# Tuning a minibinder against ThiS

The target is the thiamine biosynthesis protein ThiS from Metabacillus.

Target sequence: MKIRLNGSTAELDPHIKTMEDLLAFYQLIHKTVMIEHNETILDKESYDSVILKDGDVLEMVHFVGGG

Starting binder: DNPIETDMSSPVARRRFYRLARKRAKMLLRKAIALARSGRVKKSEVADIREEVDALSAAPGSESNAKKLEELIRRIERVLEIAEAQ

This is the structural model for those sequences.
């Protein structure tokens, strides 16, 4: 599956299916992130239910904790 | 290491952060407005939050303003968590 991630094409492993799977792949599960999926900003409660599809457009940023 | 930008380490990352943060703040504000209509959040608190969201949405995406916007988002999230727990 191919997606656009932060302006670049990314090929995802076949077993990555949900947004939560993608976060696990990048080791971001326990970090604060903001995700825009196809121009929609996601609520963090939806990550395990959002299904990734070929051609999806993602913008993702990771918060560095303020301390 | 992760290919996902970690925060505001570059001008591109800062612009992306600020753009997404404005969208998230507006989404959280809509939730706060809905909770105020149901009486779970004070209307005056929502008015204060809206004023801050508007101000930071119009501000330049500087590092200082990005930090203020992040702090505002965390504050709104805490207000929503408290209201939804009741």
């Amino acid at each position: 599956m191919k997606i656009r991630l932060n302006g670049s094409t990314a090929e995802l492993d076949p077993h990555i299916k949900t947004m939560e799977d993608l976060l696990a792949f990048y080791q971001l599960i326990h970090k604060t992130v903001m995700i825009e999926h196809n121009e929609t900003i996601l609520d963090k409660e939806s990550y395990d239910s959002v299904i990734l599809k070929d051609g999806d457009v993602l913008e993702m940023v990771h918060f560095v904790g303020g301390g | 290491d992760n290919p996902i930008e970690t925060d505001m380490s570059s001008p591109v990352a800062r612009r992306r952060f600020y753009r997404l943060a404005r969208k998230r703040a507006k989404m959280l504000l809509r939730k706060a407005i809905a909770l105020a209509r149901s009486g779970r959040v004070k209307k005056s608190e929502v008015a204060d939050i809206r004023e801050e969201v508007d101000a930071l949405s119009a501000a330049p995406g500087s590092e200082s303003n990005a930090k203020k916007l992040e702090e505002l988002i965390r504050r709104i999230e805490r207000v929503l968590e408290i209201a939804e727990a009741q």

Every structure and effect on binding here is a computed prediction, presumably a reasonable guess, but never a measurement.

## I4L/R19K/L20F

We begin with the binder's I4, in the opening loop, which rests against target L5, Y26, L28, M60 and V61. In helix 1, R19 forms salt bridges with target E36 and E59, while L20 sits among M34, E36, I41, E59 and V61.

The variant scores far below the starting design, our first parent. It has no reliable placement, so we can only suspect that phenylalanine crowds the leucine's site.

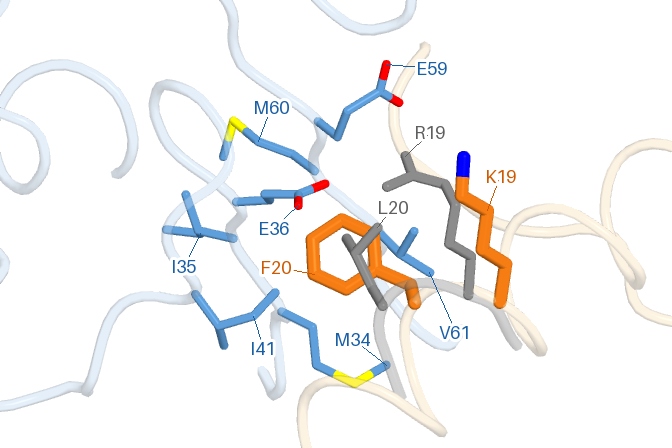
L20F and R19K near target M34, E36 and E59, with old side chains gray, new ones orange and target residues blue. In every panel, a dashed line is a polar contact in that particular model; the description keeps to bonds found in a majority of the models.

## I4V/E5S/T6G/R24Y

Back on the starting binder, I4 has its hydrophobic patch, E5 grazes target H62 and T6 leans on it. R24 touches target M34 but lies near the positive K44.

This is expected to be a stronger binder, and it becomes the parent. V4 meets target L28, M60, V61 and H62, while Y24 covers M34 and I41. Trading a repelled charge for a ring on hydrophobic surface plausibly helps, though the loop swaps may contribute.

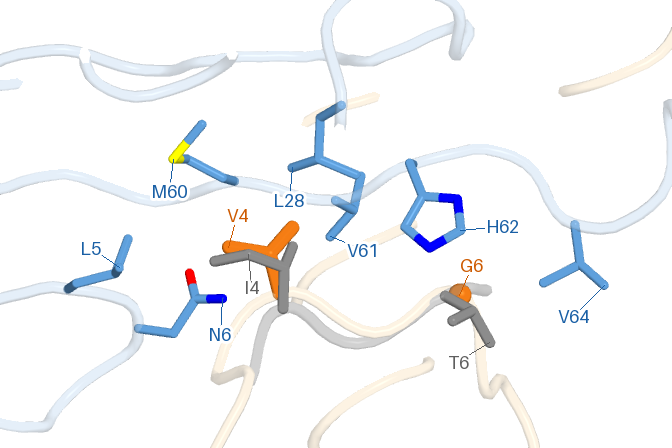
I4V and T6G beside target L28, V61 and H62.

## V4R/D7H/E70K

V4 holds that same patch, D7 skims target V64, and E70, in helix 3, lies against target F63.

The variant scores level with the parent, which we keep. R4 turns toward target Y26, Q27 and L28, H7 hydrogen-bonds to the backbone of H62 and V64, and K70 to that of V64. Lost contacts, including binder P3's bond to target N6, may offset these additions.

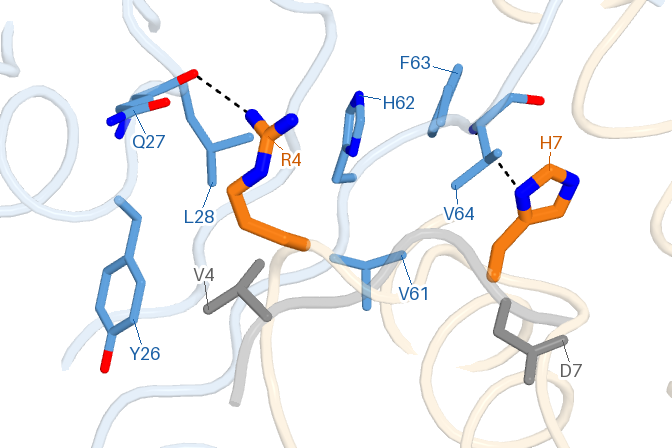
V4R and D7H with target Y26, Q27, H62 and V64.

## G6A/M27L/G61P

The binder's G6 brushes target H62 and V64, M27 lies on target I41 and D43, and binder G61 makes no lasting contact.

We see no predicted gain or loss, so the parent stays. L27 keeps methionine's partners and A6 remains peripheral, suggesting that these modest swaps fit without adding much.

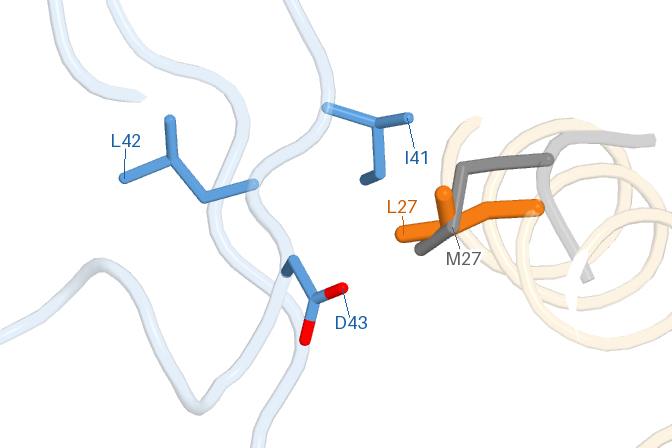
M27L next to target I41, L42 and D43.

## R16E/R19A/Y24M/E70R

R16, in helix 1, hydrogen-bonds to target N6, touches V61 and pairs with E59. R19 bridges to target E36 and E59, Y24 covers M34 and I41, and E70 meets F63.

The set is predicted to destabilize the complex severely, leaving no trustworthy pose. Electrostatics offers a likely reason: two positive charges disappear, and a negative one arrives, opposite the target's glutamates.

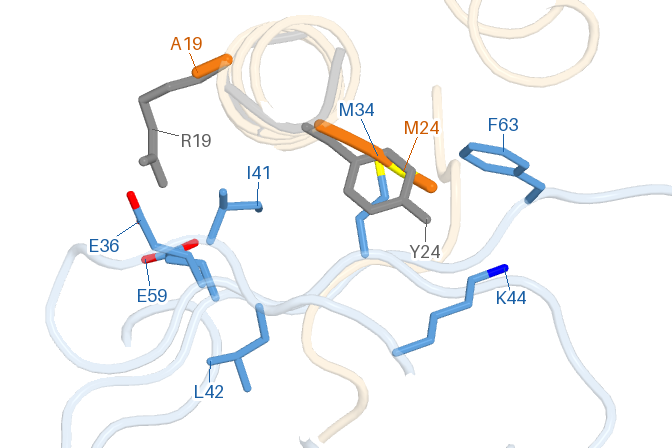
Y24M and R19A, laid onto the earlier design's pose, near target M34, E36 and E59.

## P3Q/R16A/L20I

P3 touches target L5, N6 and Y26. R16 engages target N6, E59 and V61, and L20 nestles against M34, E36 and E59 through V61.

The modelled interface holds about steady, and the parent remains. Yet Q3 makes only glancing contact, A16 has no steady partner, and I20 keeps just target E36 and V61. The contacts don't explain this tolerance, but R16 appears dispensable here.

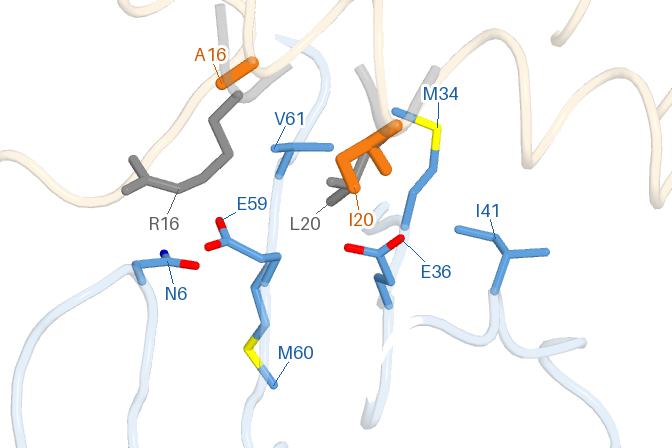
L20I and R16A facing target N6, E36, E59 and V61.

## D1T/S5H/L20F/A21S

D1 and S5 lightly touch target Y26 and H62, respectively. L20 occupies its central site, and its neighbor A21 meets target M34.

The result is a large predicted loss. F20 spreads onto target I35 and I41, while R19 loses target E59 and R16 loses V61. The ring may push its neighbors out of place, although the polar S21 against target M34 could also hurt.

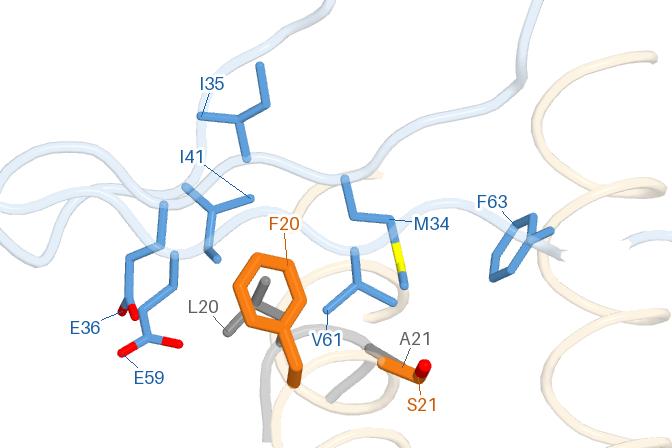
L20F and A21S near target M34, I35 and I41.

## S5N/R16K/R74D

S5 grazes target H62, R16 binds N6 and E59, and R74, in helix 3, rests on target F63.

This variant is expected to bind about as well as the parent and is set aside. K16 preserves contact with target N6 and the E59 salt bridge, as its charge would suggest. D74 nearly leaves target F63, apparently at little cost.

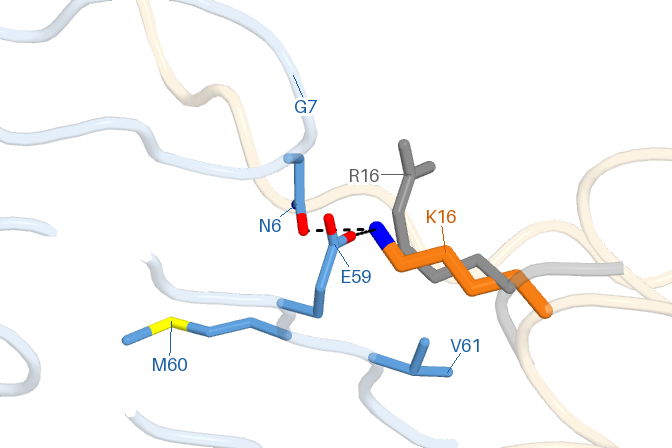
R16K with target N6, E59 and V61.

## G6M/D7Q/R16S/Y24W

G6 and D7 skim target V64, with G6 also near H62. R16 pairs with target E59, and Y24 covers M34 and I41.

The modelled interface deteriorates sharply. The binder's M6 and Q7 find no steady partners, though S16 hydrogen-bonds to target E59. W24 extends to target K44, which loses its salt bridge with binder E77, so the larger ring may be intruding.

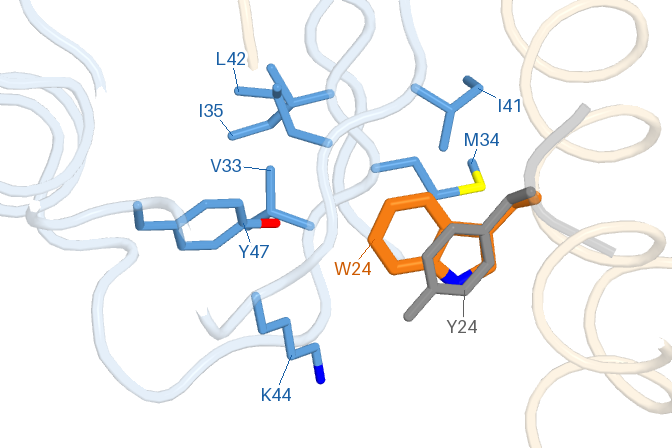
Y24W among target M34, I41 and K44.

## P3L/F17M/L20Y/E77I

P3 lies by target L5 and Y26, F17 spans M34 and F63, and L20 sits over M34 and V61. E77 supplies the salt bridge to target K44.

We get a much weaker predicted binder, with no dependable docking. Removing one ring, adding another at position 20 and deleting a charge pair could each be responsible.

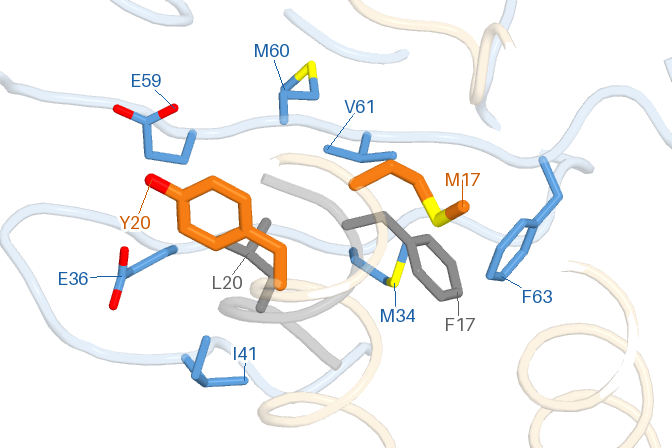
L20Y and F17M near target M34, V61 and F63.

## F17Y/L20Y/A21K

All three original residues belong to helix 1 and converge on target M34, with F17 also reaching F63.

The variant falls far below the parent and cannot be placed with confidence. Each swap adds bulk and polarity, which probably suits this close, hydrophobic contact poorly.

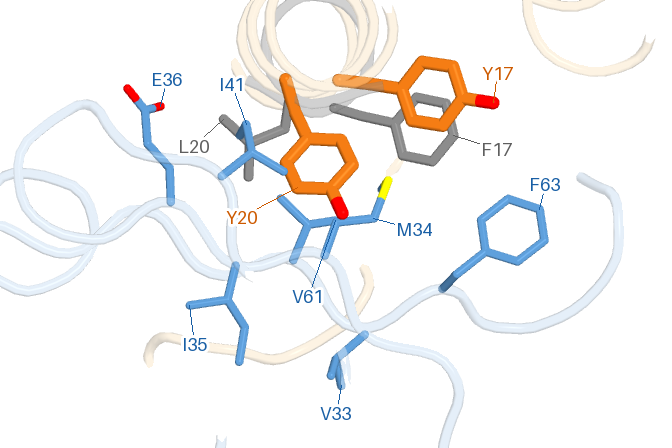
L20Y and F17Y around target M34, V61 and F63.

## M27L/K31A/G61P

M27 touches target I41 and D43, and K31, further along helix 1, forms a salt bridge with D43. Binder G61 has no regular partner.

This combination is a predicted loss. L27 retains only target I41, and A31 loses contact. Since M27L and G61P were tolerated earlier, alongside G6A, the missing salt bridge is the likeliest cause.

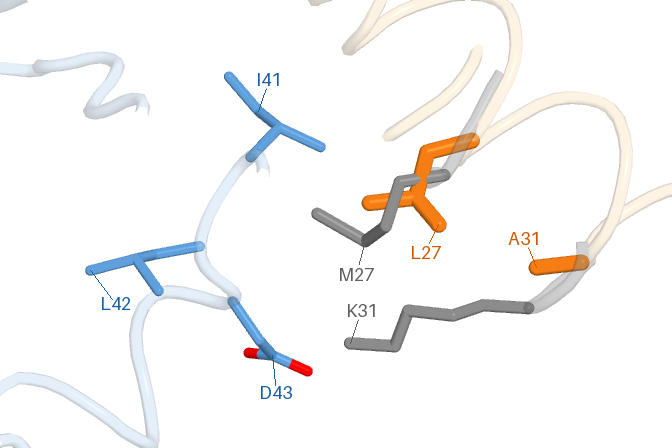
M27L and K31A opposite target I41, L42 and D43.

## R16G/R19K/K23Q/I73M

R16, R19 and K23 form a positive stripe facing target E36 and E59. K23 also touches target I41 and the E39 backbone, while I73 meets F63.

The swaps are predicted to destabilize the complex greatly. G16 loses contact, K19 bridges only to target E36, and Q23 keeps only I41, though M73 adds M34. The stripe is probably too depleted, and glycine may loosen the helix.

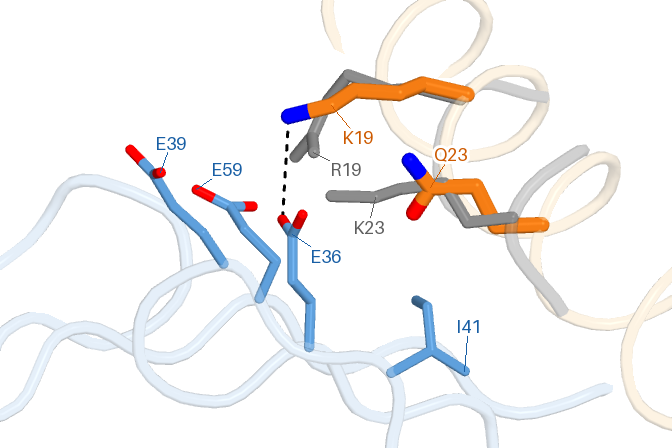
K23Q and R19K with target E36, E39, I41 and E59.

## D1N/K67L/E70Q

D1 grazes target Y26. In helix 3, K67 has no steady partner and E70 lies against target F63.

The modelled interface improves, giving us a new parent. Q70 keeps target F63 and hydrogen-bonds to the V64 backbone, while L67 brushes V64. Binder M8 gains target V64, and M27 gains L42. Neutral side chains may suit this hydrophobic tail, but K70 made a similar bond without a net gain, so that bond need not be the explanation.

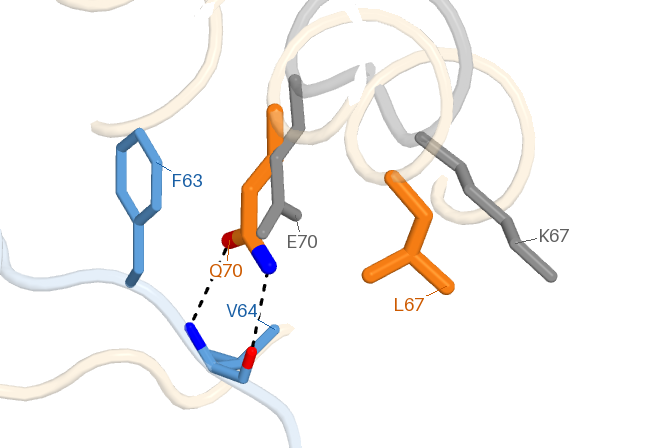
E70Q and K67L beside target F63 and V64.

## K26R/R74L/E81A

Of these binder residues, only R74 has a consistent partner, target F63.

The variant scores on a par with the new parent, which we retain. L74 still touches target F63, while R26 and A81 stay uninvolved. Position 74 seems to be permissive.

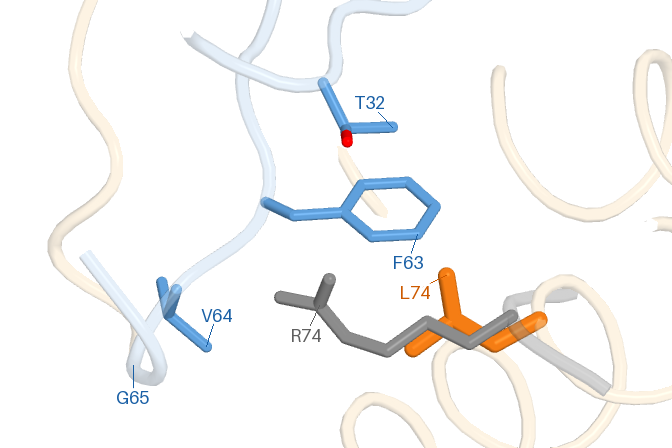
R74L near target F63, V64 and G65.

## G6M/F17L/M27F/K31T

G6 skims target H62 and V64, and F17 now spans M34, V61 and F63. M27 lies along target I41, L42 and D43, while K31 bridges to D43 and E45.

A far weaker binder is expected. M6 reaches target N6 and V61, but L17 keeps only V61, F27 loses L42, and T31 loses its salt bridges. Both the hydrophobic center and the charged edge are thinned, probably accounting for the drop.

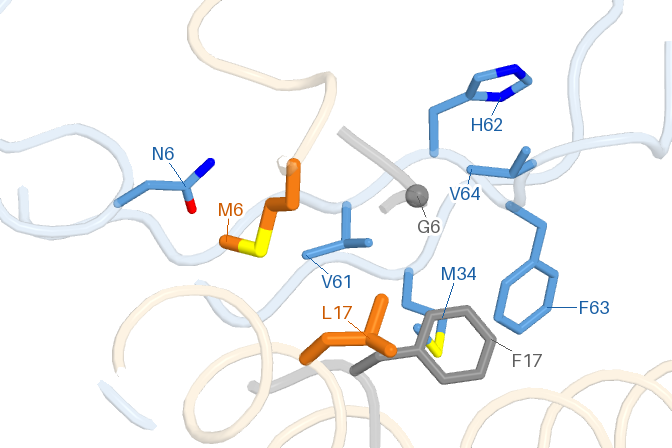
F17L and G6M with target N6, M34, V61 and F63.

## N1K/L20H/Y24I

N1 brushes target Y26, while L20 and Y24 share M34 and extend to V61 and I41, respectively.

The predicted loss is again large, and no convincing pose emerges. A polar histidine likely fits the leucine's site badly, and isoleucine may not cover what tyrosine did.

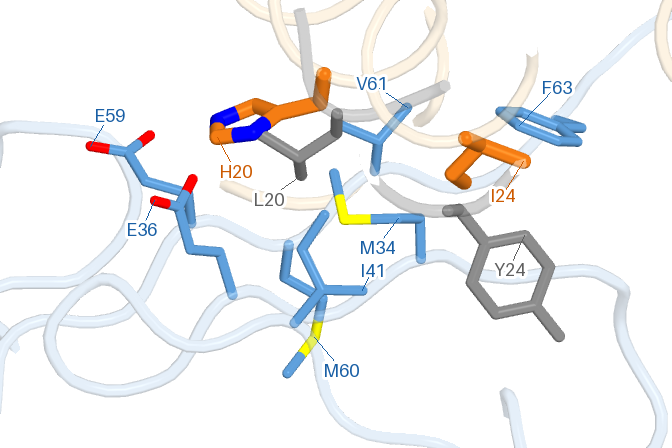
L20H and Y24I near target M34, I41 and V61.

## M8L/R16P/M27Y/L67I

M8 rests on target V64, which L67 also grazes. R16 engages target N6, E59 and V61, and M27 follows I41 through D43.

This variant scores well below the parent, a large drop. L8 and I67 leave target V64, P16 scarcely reaches V61, and Y27 loses L42 while hydrogen-bonding to D43. Because alanine was tolerated at 16, helix distortion by proline is a better suspect than the missing arginine alone.

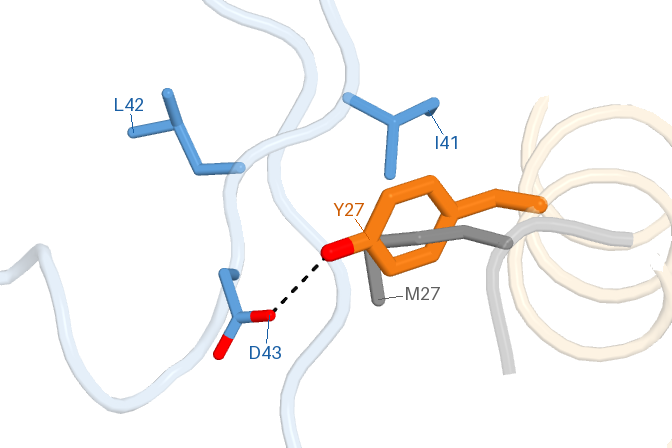
M27Y beside target I41, L42 and D43.

## V4M/S5R/L20R/Q70L

V4 contacts target L28, M60 and V61, with S5 just touching V61 and H62. L20 fills the central site, and Q70 engages target F63 and V64.

The modelled interface deteriorates drastically, and its geometry becomes uncertain. Despite the nearby target glutamates, arginine at 20 would probably force a charge against M34 and V61, though the other swaps may share responsibility.

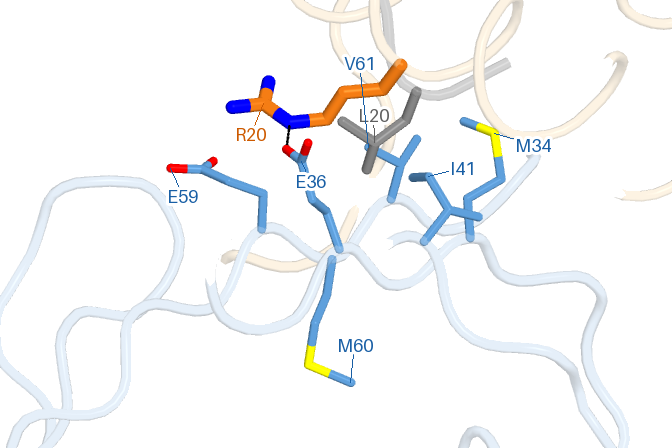
L20R among target M34, E36, E59 and V61.

## What the target wants

The best design carries D1N/I4V/E5S/T6G/R24Y/K67L/E70Q. It is expected to be a much stronger binder than the start, and its interface is confidently modelled.

Final binder: NNPVSGDMSSPVARRRFYRLARKYAKMLLRKAIALARSGRVKKSEVADIREEVDALSAAPGSESNALKLQELIRRIERVLEIAEAQ

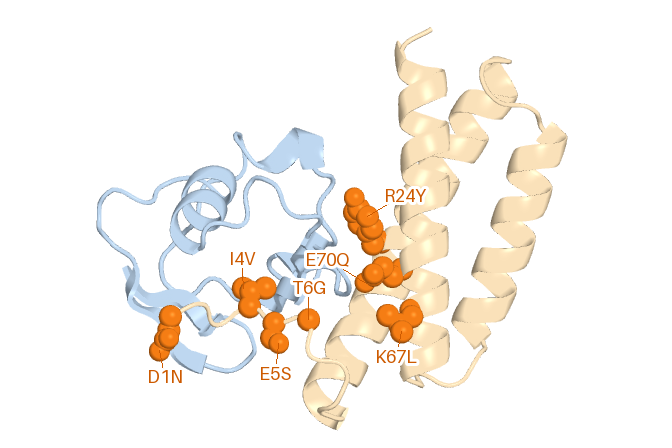
The final complex, with the target pale blue, the binder pale orange and side chains changed from the start as orange spheres.

The predictions favor a fitted hydrophobic center over target M34, I41, V61 and F63: phenylalanine at binder position 17, leucine or isoleucine at 20, alanine at 21 and tyrosine at 24. Methionine or leucine at 27 continues it along target I41.

Around that center they favor complementary charge, with binder R19 and K23 facing the target's E36/E59 patch, K31 facing D43 and E45, and E77 facing K44. Neutral L67 and Q70 appear to suit the target's tail. Binder positions 16 and 74 allow some latitude, as does the opening loop, where V4 meets target L28, M60 and V61.

They argue against rings or charge at 20, helix breakers or an acid at 16, and stripping the positive charges from helix 1. Because every swap is tested in company, these are patterns across variants, and none is proof about a single residue.